Sequence variants of a minibinder against a YceI-like protein

The target was a lipid/polyisoprenoid-binding YceI-like domain-containing protein from Bacteroidota. Its binding site comprised a stretch of strand, a helix and neighbouring loops, and offered both charged and nonpolar side chains.

Target sequence: MMKHIFIWALALLSTQASFAQQTVNTASSTVKFEISNWSIKTVEGTFSGMTGIFNLNTNDLANSNFNVCIDAATINTENEQRDEHLKTDDFFDVEKYPNICFKSTSITKSDNGYTTTGTLTMHGVSKKVNIPFTYNNNTFTGTLEIDRTDFGVGSDGGFMVGEEVSLEIICVVK

Starting binder, 71 residues: MSKEEKLEVLMRLMFGYEIGIAGLQAFLADAKKNPGSVSKETVEAVKRAHKKYDEINYDLDREYLKVDRSQ

Predicted starting complex, target first:
């Protein structure tokens, strides 16, 4: 075997090993949400079970992508009766729509970090959204504001439930 | 008691719990911003109160909707 063949093979293995290490850490990744009711109180909650394909190369954003889902049935507002109701067809209908997903179409650099544009699919409704985010220490931290009624979530909700939802998306990779 | 009177009573009860919840949330937010300003036992007691208030308020909201949707 020639020396040049071995050198190239080692370089290829090193390159492949570097790219193969970037995975979503489900246990450390979460989506936090907050809704205000009449500007008097807030309802806070989480979704977990984040999975998907995550490839970020800060030197090659054109070939980077962020395709993740969370498990809608993991909704937790620290109120068991509310959580059970949120899983029904009055809200998320988790038996029919078990996943809430984002699929990036672009990632661009901004003044204070990055912005990803893509499709949010929630409750069977897909909408284009922009998610500004930072990436530090293998952690995405993104923020997003949505109107839950644009996705048909809780069309006949209680008179005290707000429509605007503030989201914090925390995606940890290893 | 008329339907409208029942709804008004439920609304007043729910609003009272909303104000209480907001106070409990403000207390917990301040304790988080100022670690050690109150004991851990006090923080946990306030968290338990918040959970109870939140559960009662949600139950009342569900009953309000049932009364409102009734004939």
């Amino acid at each position: 075997m020639m020396k040049h063949i071995f050198i190239w093979a080692l370089a290829l293995l090193s390159t492949q090993a570097s790219f193969a290490q970037q995975t979503v850490n489900t246990a450390s990744s979460t989506v936090k949400f907050e809704i205000s009711n009449w500007s008097i109180k807030t309802v806070e909650g989480t979704f977990s079970g984040m999975t998907g394909i995550f490839n970020l190369n800060t030197n090659d954003l054109a070939n980077s992508n962020f395709n993740v889902c969370i498990d809608a049935a993991t909704i937790n507002t620290e109120n068991e009766q509310r959580d059970e109701h949120l899983k029904t067809d009055d809200f998320f209908d988790v038996e029919k729509y078990p996943n809430i997903c984002f699929k990036s179409t672009s990632i661009t650099k901004s003044d204070n970090g990055y912005t990803t544009t893509g499709t949010l699919t929630m409750h069977g409704v897909s909408k284009k959204v922009n998610i500004p985010f930072t990436y530090n220490n293998n952690t995405f931290t993104g923020t997003l504001e949505i109107d839950r009624t644009d996705f048909g979530v809780g069309s006949d909700g209680g008179f005290m439930v707000g429509e605007e939802v503030s989201l914090e998306i925390i995606c940890v990779v290893k | 008691m008329s339907k409208e009177e029942k709804l008004e009573v439920l609304m007043r009860l729910m609003f009272g719990y909303e104000i209480g919840i907001a106070g409990l949330q403000a207390f917990l937010a301040d304790a988080k911003k100022n670690p050690g300003s109150v004991s851990k036992e006090t923080v946990e007691a306030v968290k338990r109160a918040h959970k109870k208030y939140d559960e009662i308020n949600y139950d009342l909201d569900r009953e309000y909707l049932k009364v409102d949707r009734s004939q």

All structures and outcomes were computed rather than measured, with each effect resting on a model's assessment of the predicted interface.

The starting binder met the target with two helices. Helix 1 lay against target strand residues Ile40, Lys41 and Thr42 and loop residues Phe159 and Met160, while helix 2 faced the target segment from Glu78 to His85. Each trial altered the best design so far, termed the parent, and was ranked against it.

Trial 1. The binder was altered by A22F, at a helix 1 alanine that rested against target Ile40. Its predicted grip on the target stayed about as it was, and the parent was kept. Phe22 also lay against Ile40, while binder Glu18 lost its salt bridge to target Lys41. The position apparently had room for a ring but drew no net benefit from one.

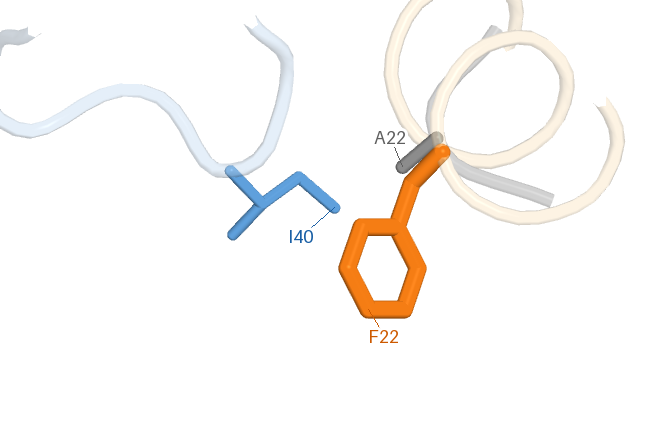
A22F beside target Ile40, with the old side chain in gray, the new one in orange and target residues in blue. Dashes in these pictures mark polar contacts in a single prediction; the discussion ignores those that don't recur across predictions.

Trial 2. E18A truncated a helix 1 glutamate that formed a salt bridge with target Lys41 and packed against both Lys41 and Met160. The change was predicted to be strongly destabilizing for binding and was dropped. The variant could not be placed on the target with confidence. Alanine lacks both the charge and the reach of glutamate, and either loss could have been responsible.

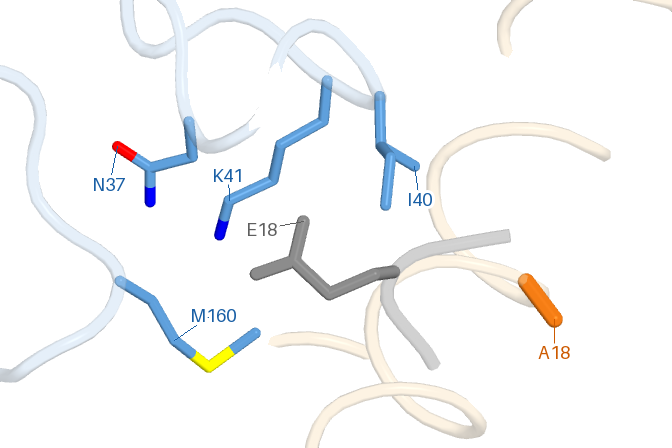
E18A overlaid on the parent's pose, with target Asn37, Ile40, Lys41 and Met160.

Trial 3. M14F and K51H were made together. Binder Met14, in helix 1, had contacted target Phe159 and Met160, and Lys51, in helix 2, had hydrogen-bonded to the backbone of target Glu78. Of parent and variant, the better predicted binder was by far the parent. No reliable arrangement emerged for the variant. A rigid ring may have fitted poorly in place of flexible methionine, or histidine may have been too short to reach the backbone; the two effects were not separated.

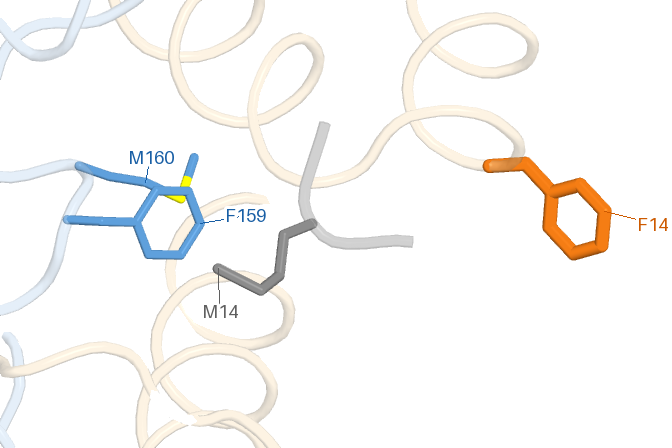
M14F overlaid on the parent's pose, with target Phe159 and Met160.

Trial 4. F15N put a small polar residue in place of a helix 1 phenylalanine that leaned on target Ile40. The variant was classed as roughly preserving predicted affinity and was not adopted. Asn15 only grazed target Met160, and binder Arg62 gained a hydrogen bond to target His85. The aromatic contact thus seemed dispensable, or its loss was offset elsewhere.

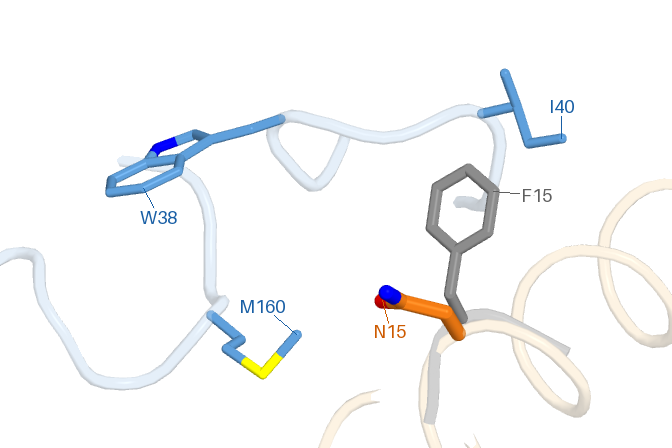
F15N with target Trp38, Ile40 and Met160.

Trial 5. E18M exchanged the binder glutamate that touched target Lys41 and Met160 for an uncharged residue of similar length. Checked in silico, it looked like a large downgrade, and the parent stood. The binding mode was left uncertain. Taken with E18A, this suggested that length alone was insufficient and that the polar, charged tip of glutamate mattered.

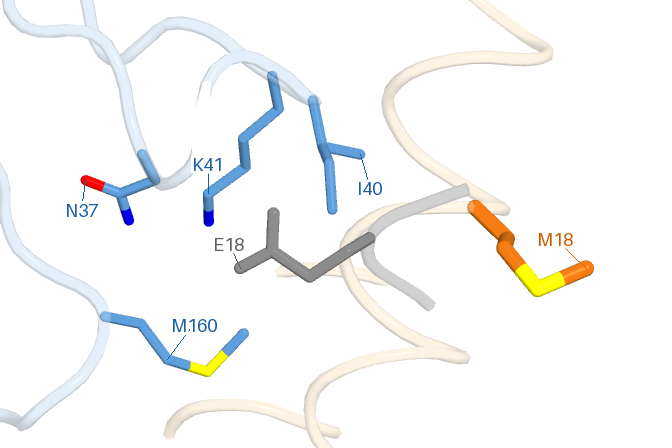
E18M overlaid on the parent's pose, with target Asn37, Ile40, Lys41 and Met160.

Trial 6. D54E and Y58D were combined in helix 2. Binder Asp54 had hydrogen-bonded to target Asn79 and paired with Arg82, while binder Tyr58 had packed against target Gln81 and Arg82 and hydrogen-bonded to His85. Swapped into the parent, the pair impaired predicted binding and was set aside. The modelled complex was too uncertain to assign contacts. The longer acid may have misaligned the polar bonds, or the ring may have been missed, but neither change could be blamed alone.

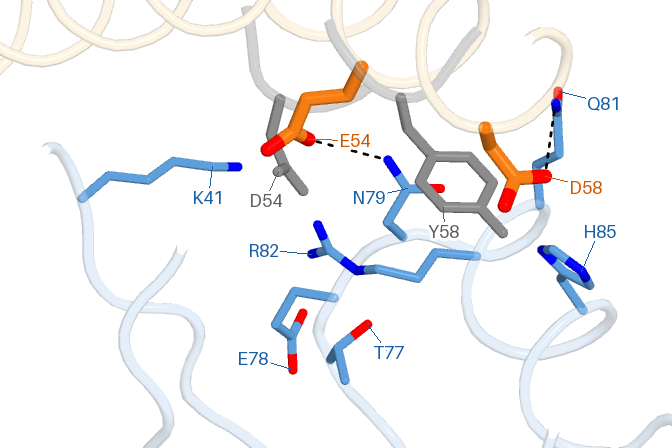
D54E and Y58D with target residues including Asn79, Gln81, Arg82 and His85.

Trial 7. The binder was altered by Q25E, at a helix 1 glutamine hydrogen-bonded to the backbone of target Thr42. Its predicted grip was greatly loosened, and the change was discarded. The variant had no dependable placement. Glutamine can donate a hydrogen bond to a backbone carbonyl whereas charged glutamate cannot, so an acid may have been poorly accommodated beside this strand.

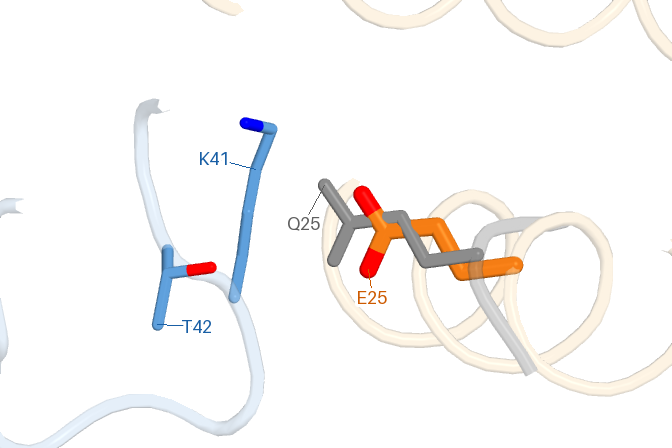
Q25E with target Lys41 and Thr42.

Trial 8. D59N and R62L replaced two charged helix 2 residues, Asp59 and Arg62, which only brushed target Gln81 and His85, respectively. The pair was predicted to be strongly stabilizing for binding, and the variant became the parent. Asn59 hydrogen-bonded to target Gln81, and Leu62 packed against Gln81 and His85. Elsewhere, binder Asp54 gained a backbone hydrogen bond with target Asn79, binder Tyr58 settled against target His85, and binder Arg69 formed a salt bridge with target Asp90. The neutral side chains probably let helix 2 seat more closely, although their separate contributions were unknown.

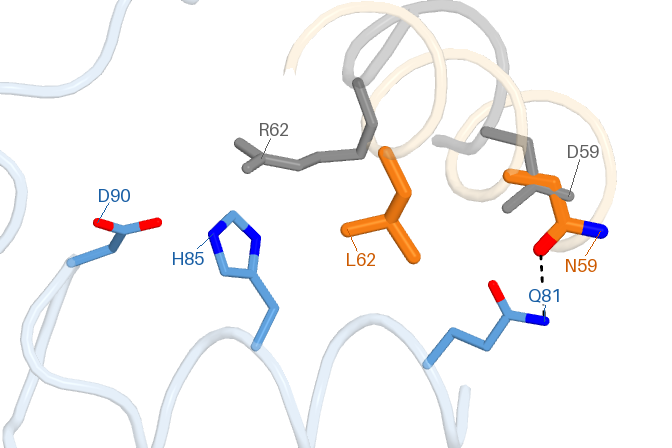
D59N and R62L with target Gln81, His85 and Asp90.

Trial 9. E18A was applied to the new parent, in which binder Glu18 hydrogen-bonded to target Asn37, lay against Trp38, Ile40 and Lys41, and kept its salt bridge to Lys41. Of the two designs, the parent was predicted to bind better and was retained. Ala18 packed only against target Ile40. Contacts of binder Ile21 with target Lys41 and binder Gln25 with target Thr42 were lost, as was the backbone bond between binder Asp54 and target Asn79. Glu18 therefore appeared to help position the wider interface.

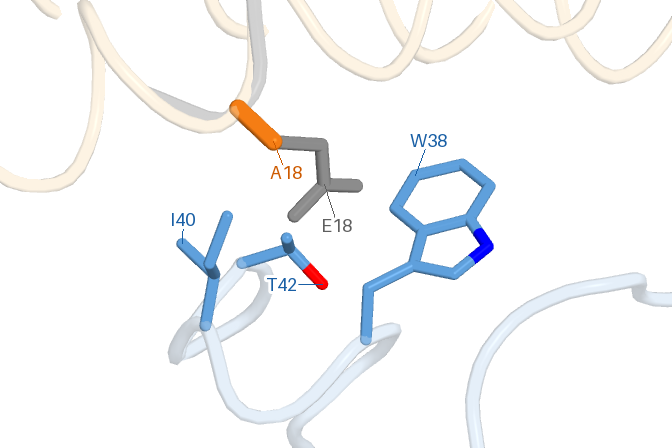
E18A with target Trp38, Ile40 and Thr42, the parent being overlaid on the variant's pose.

Trial 10. Y58F removed the hydroxyl from binder Tyr58, which rested on target Gln81, Arg82 and His85 and hydrogen-bonded to His85. The variant was classed as sharply lowering predicted affinity and was not kept. Its position on the target was unresolved. Since only the hydroxyl differed, the bond to His85 was probably important.

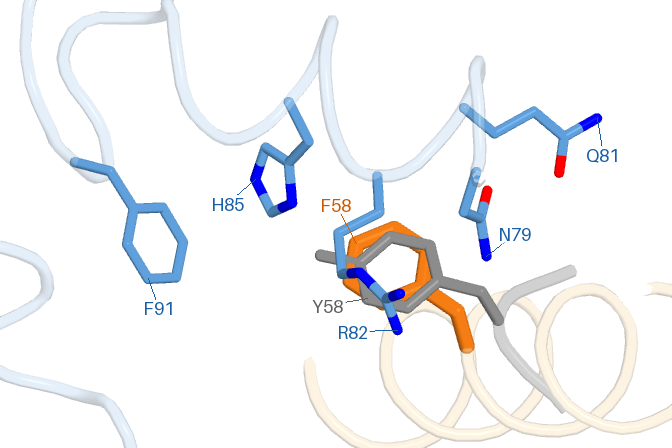
Y58F with target Asn79, Gln81, Arg82, His85 and Phe91.

Trial 11. N59S shortened binder Asn59, which hydrogen-bonded to target Gln81. In silico it looked like an upgrade, and it was carried forward. Ser59 kept the bond to Gln81, while binder Gln25 lost its bond to target Thr42. A smaller polar residue may have fitted more easily, but the contacts did not explain the gain.

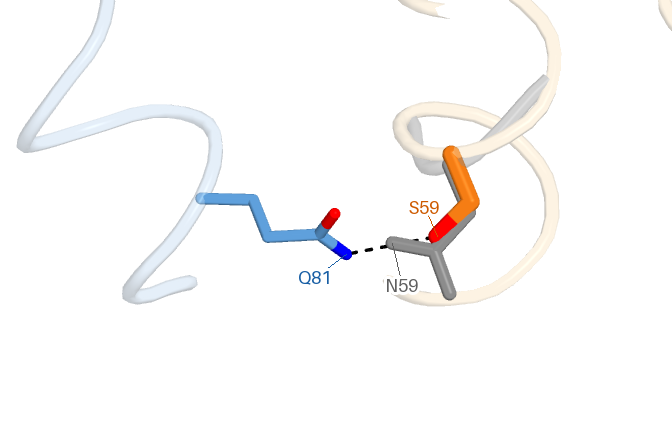
N59S with target Gln81.

Trial 12. E18Q and N57L were introduced together. Binder Glu18 had packed and formed a salt bridge with target Lys41, which Asn57 of binder helix 2 scarcely reached. Placed in the parent, the changes severely impaired predicted binding and were dropped. Gln18 lay against target Lys41 and Met160 without the salt bridge, and Leu57 also contacted Lys41. Loss of the charge would fit the other replacements at position 18, though the leucine may have contributed.

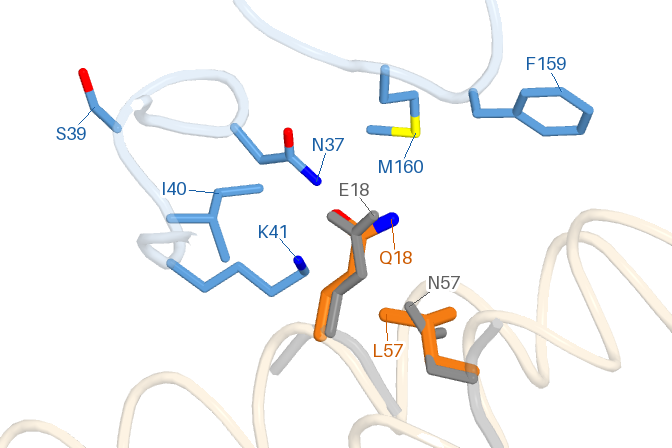
E18Q and N57L with target residues including Asn37, Lys41, Phe159 and Met160.

Trial 13. The binder was altered by Y58E, placing an acid where tyrosine had covered target Gln81, Arg82 and His85 and bonded to His85. Its modelled grip was much weakened, and the parent remained. No trustworthy binding geometry was obtained. Despite the nearby positive charge of Arg82, a carboxylate apparently could not substitute for the ring and its hydroxyl.

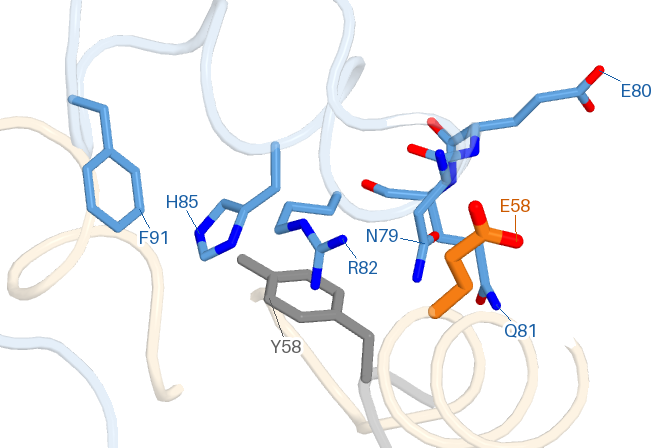
Y58E overlaid on the parent's pose, with target residues including Gln81, Arg82 and His85.

Trial 14. D61Y replaced a helix 2 aspartate that had no persistent contact with the target. The change was predicted to be stabilizing for binding, and the variant became the parent. Tyr61 packed against target Phe159 and Met160, and binder Tyr64 gained a contact with Phe159. The ring probably gave this nonpolar loop a surface that the short, charged aspartate could not offer.

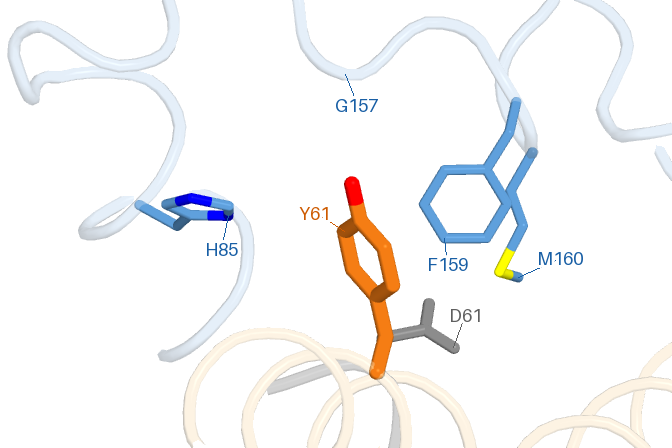
D61Y with target His85, Gly157, Phe159 and Met160.

Trial 15. Y58A removed both the binder ring that lay on target Gln81, Arg82 and His85 and the hydroxyl bonded to His85. Between parent and variant, the prediction favored the parent. Ala58 made only glancing contact with target Asn79 and Gln81. Binder Met11 gained packing against target Met160, binder Tyr64 shifted from target Phe159 to Met160, and binder Glu18 traded its hydrogen bond to target Asn37 for one to Trp38. These adjustments apparently did not make up for the missing tyrosine.

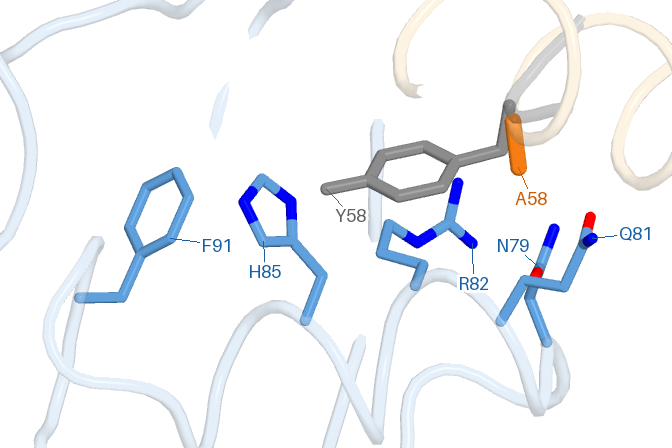
Y58A with target Asn79, Gln81, Arg82, His85 and Phe91.

The highest-ranked design was that of trial 14, which differed from the start by D59S, D61Y and R62L. It was predicted to bind far better than the starting design, and its interface was modelled with confidence.

Final sequence: MSKEEKLEVLMRLMFGYEIGIAGLQAFLADAKKNPGSVSKETVEAVKRAHKKYDEINYSLYLEYLKVDRSQ

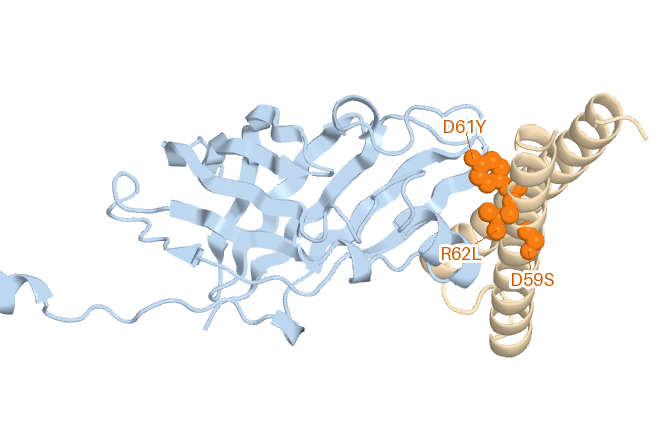
The final complex, with the target in pale blue, the binder in pale orange and side chains differing from the start as orange spheres.

Overall, the predictions favored a binder anchored by glutamate at position 18, paired with target Lys41, and tyrosine at 58, packed on the target helix and hydrogen-bonded to His85. Along helix 2 they favored a small, neutral hydrogen-bonding residue at 59 facing target Gln81, an aromatic ring at 61 against target Phe159 and Met160, and leucine at 62 against target Gln81 and His85, although the leucine was never tested alone. Binder Met14, Lys51 and Asp54 maintained contacts with target Met160, Glu78 and Arg82, respectively, but evidence for keeping them came only from paired changes. Positions 15 and 22 each tolerated the one substitution tried. The predictions argued against removing the charge at 18, placing an acid instead of glutamine at 25, and replacing Tyr58, even with phenylalanine.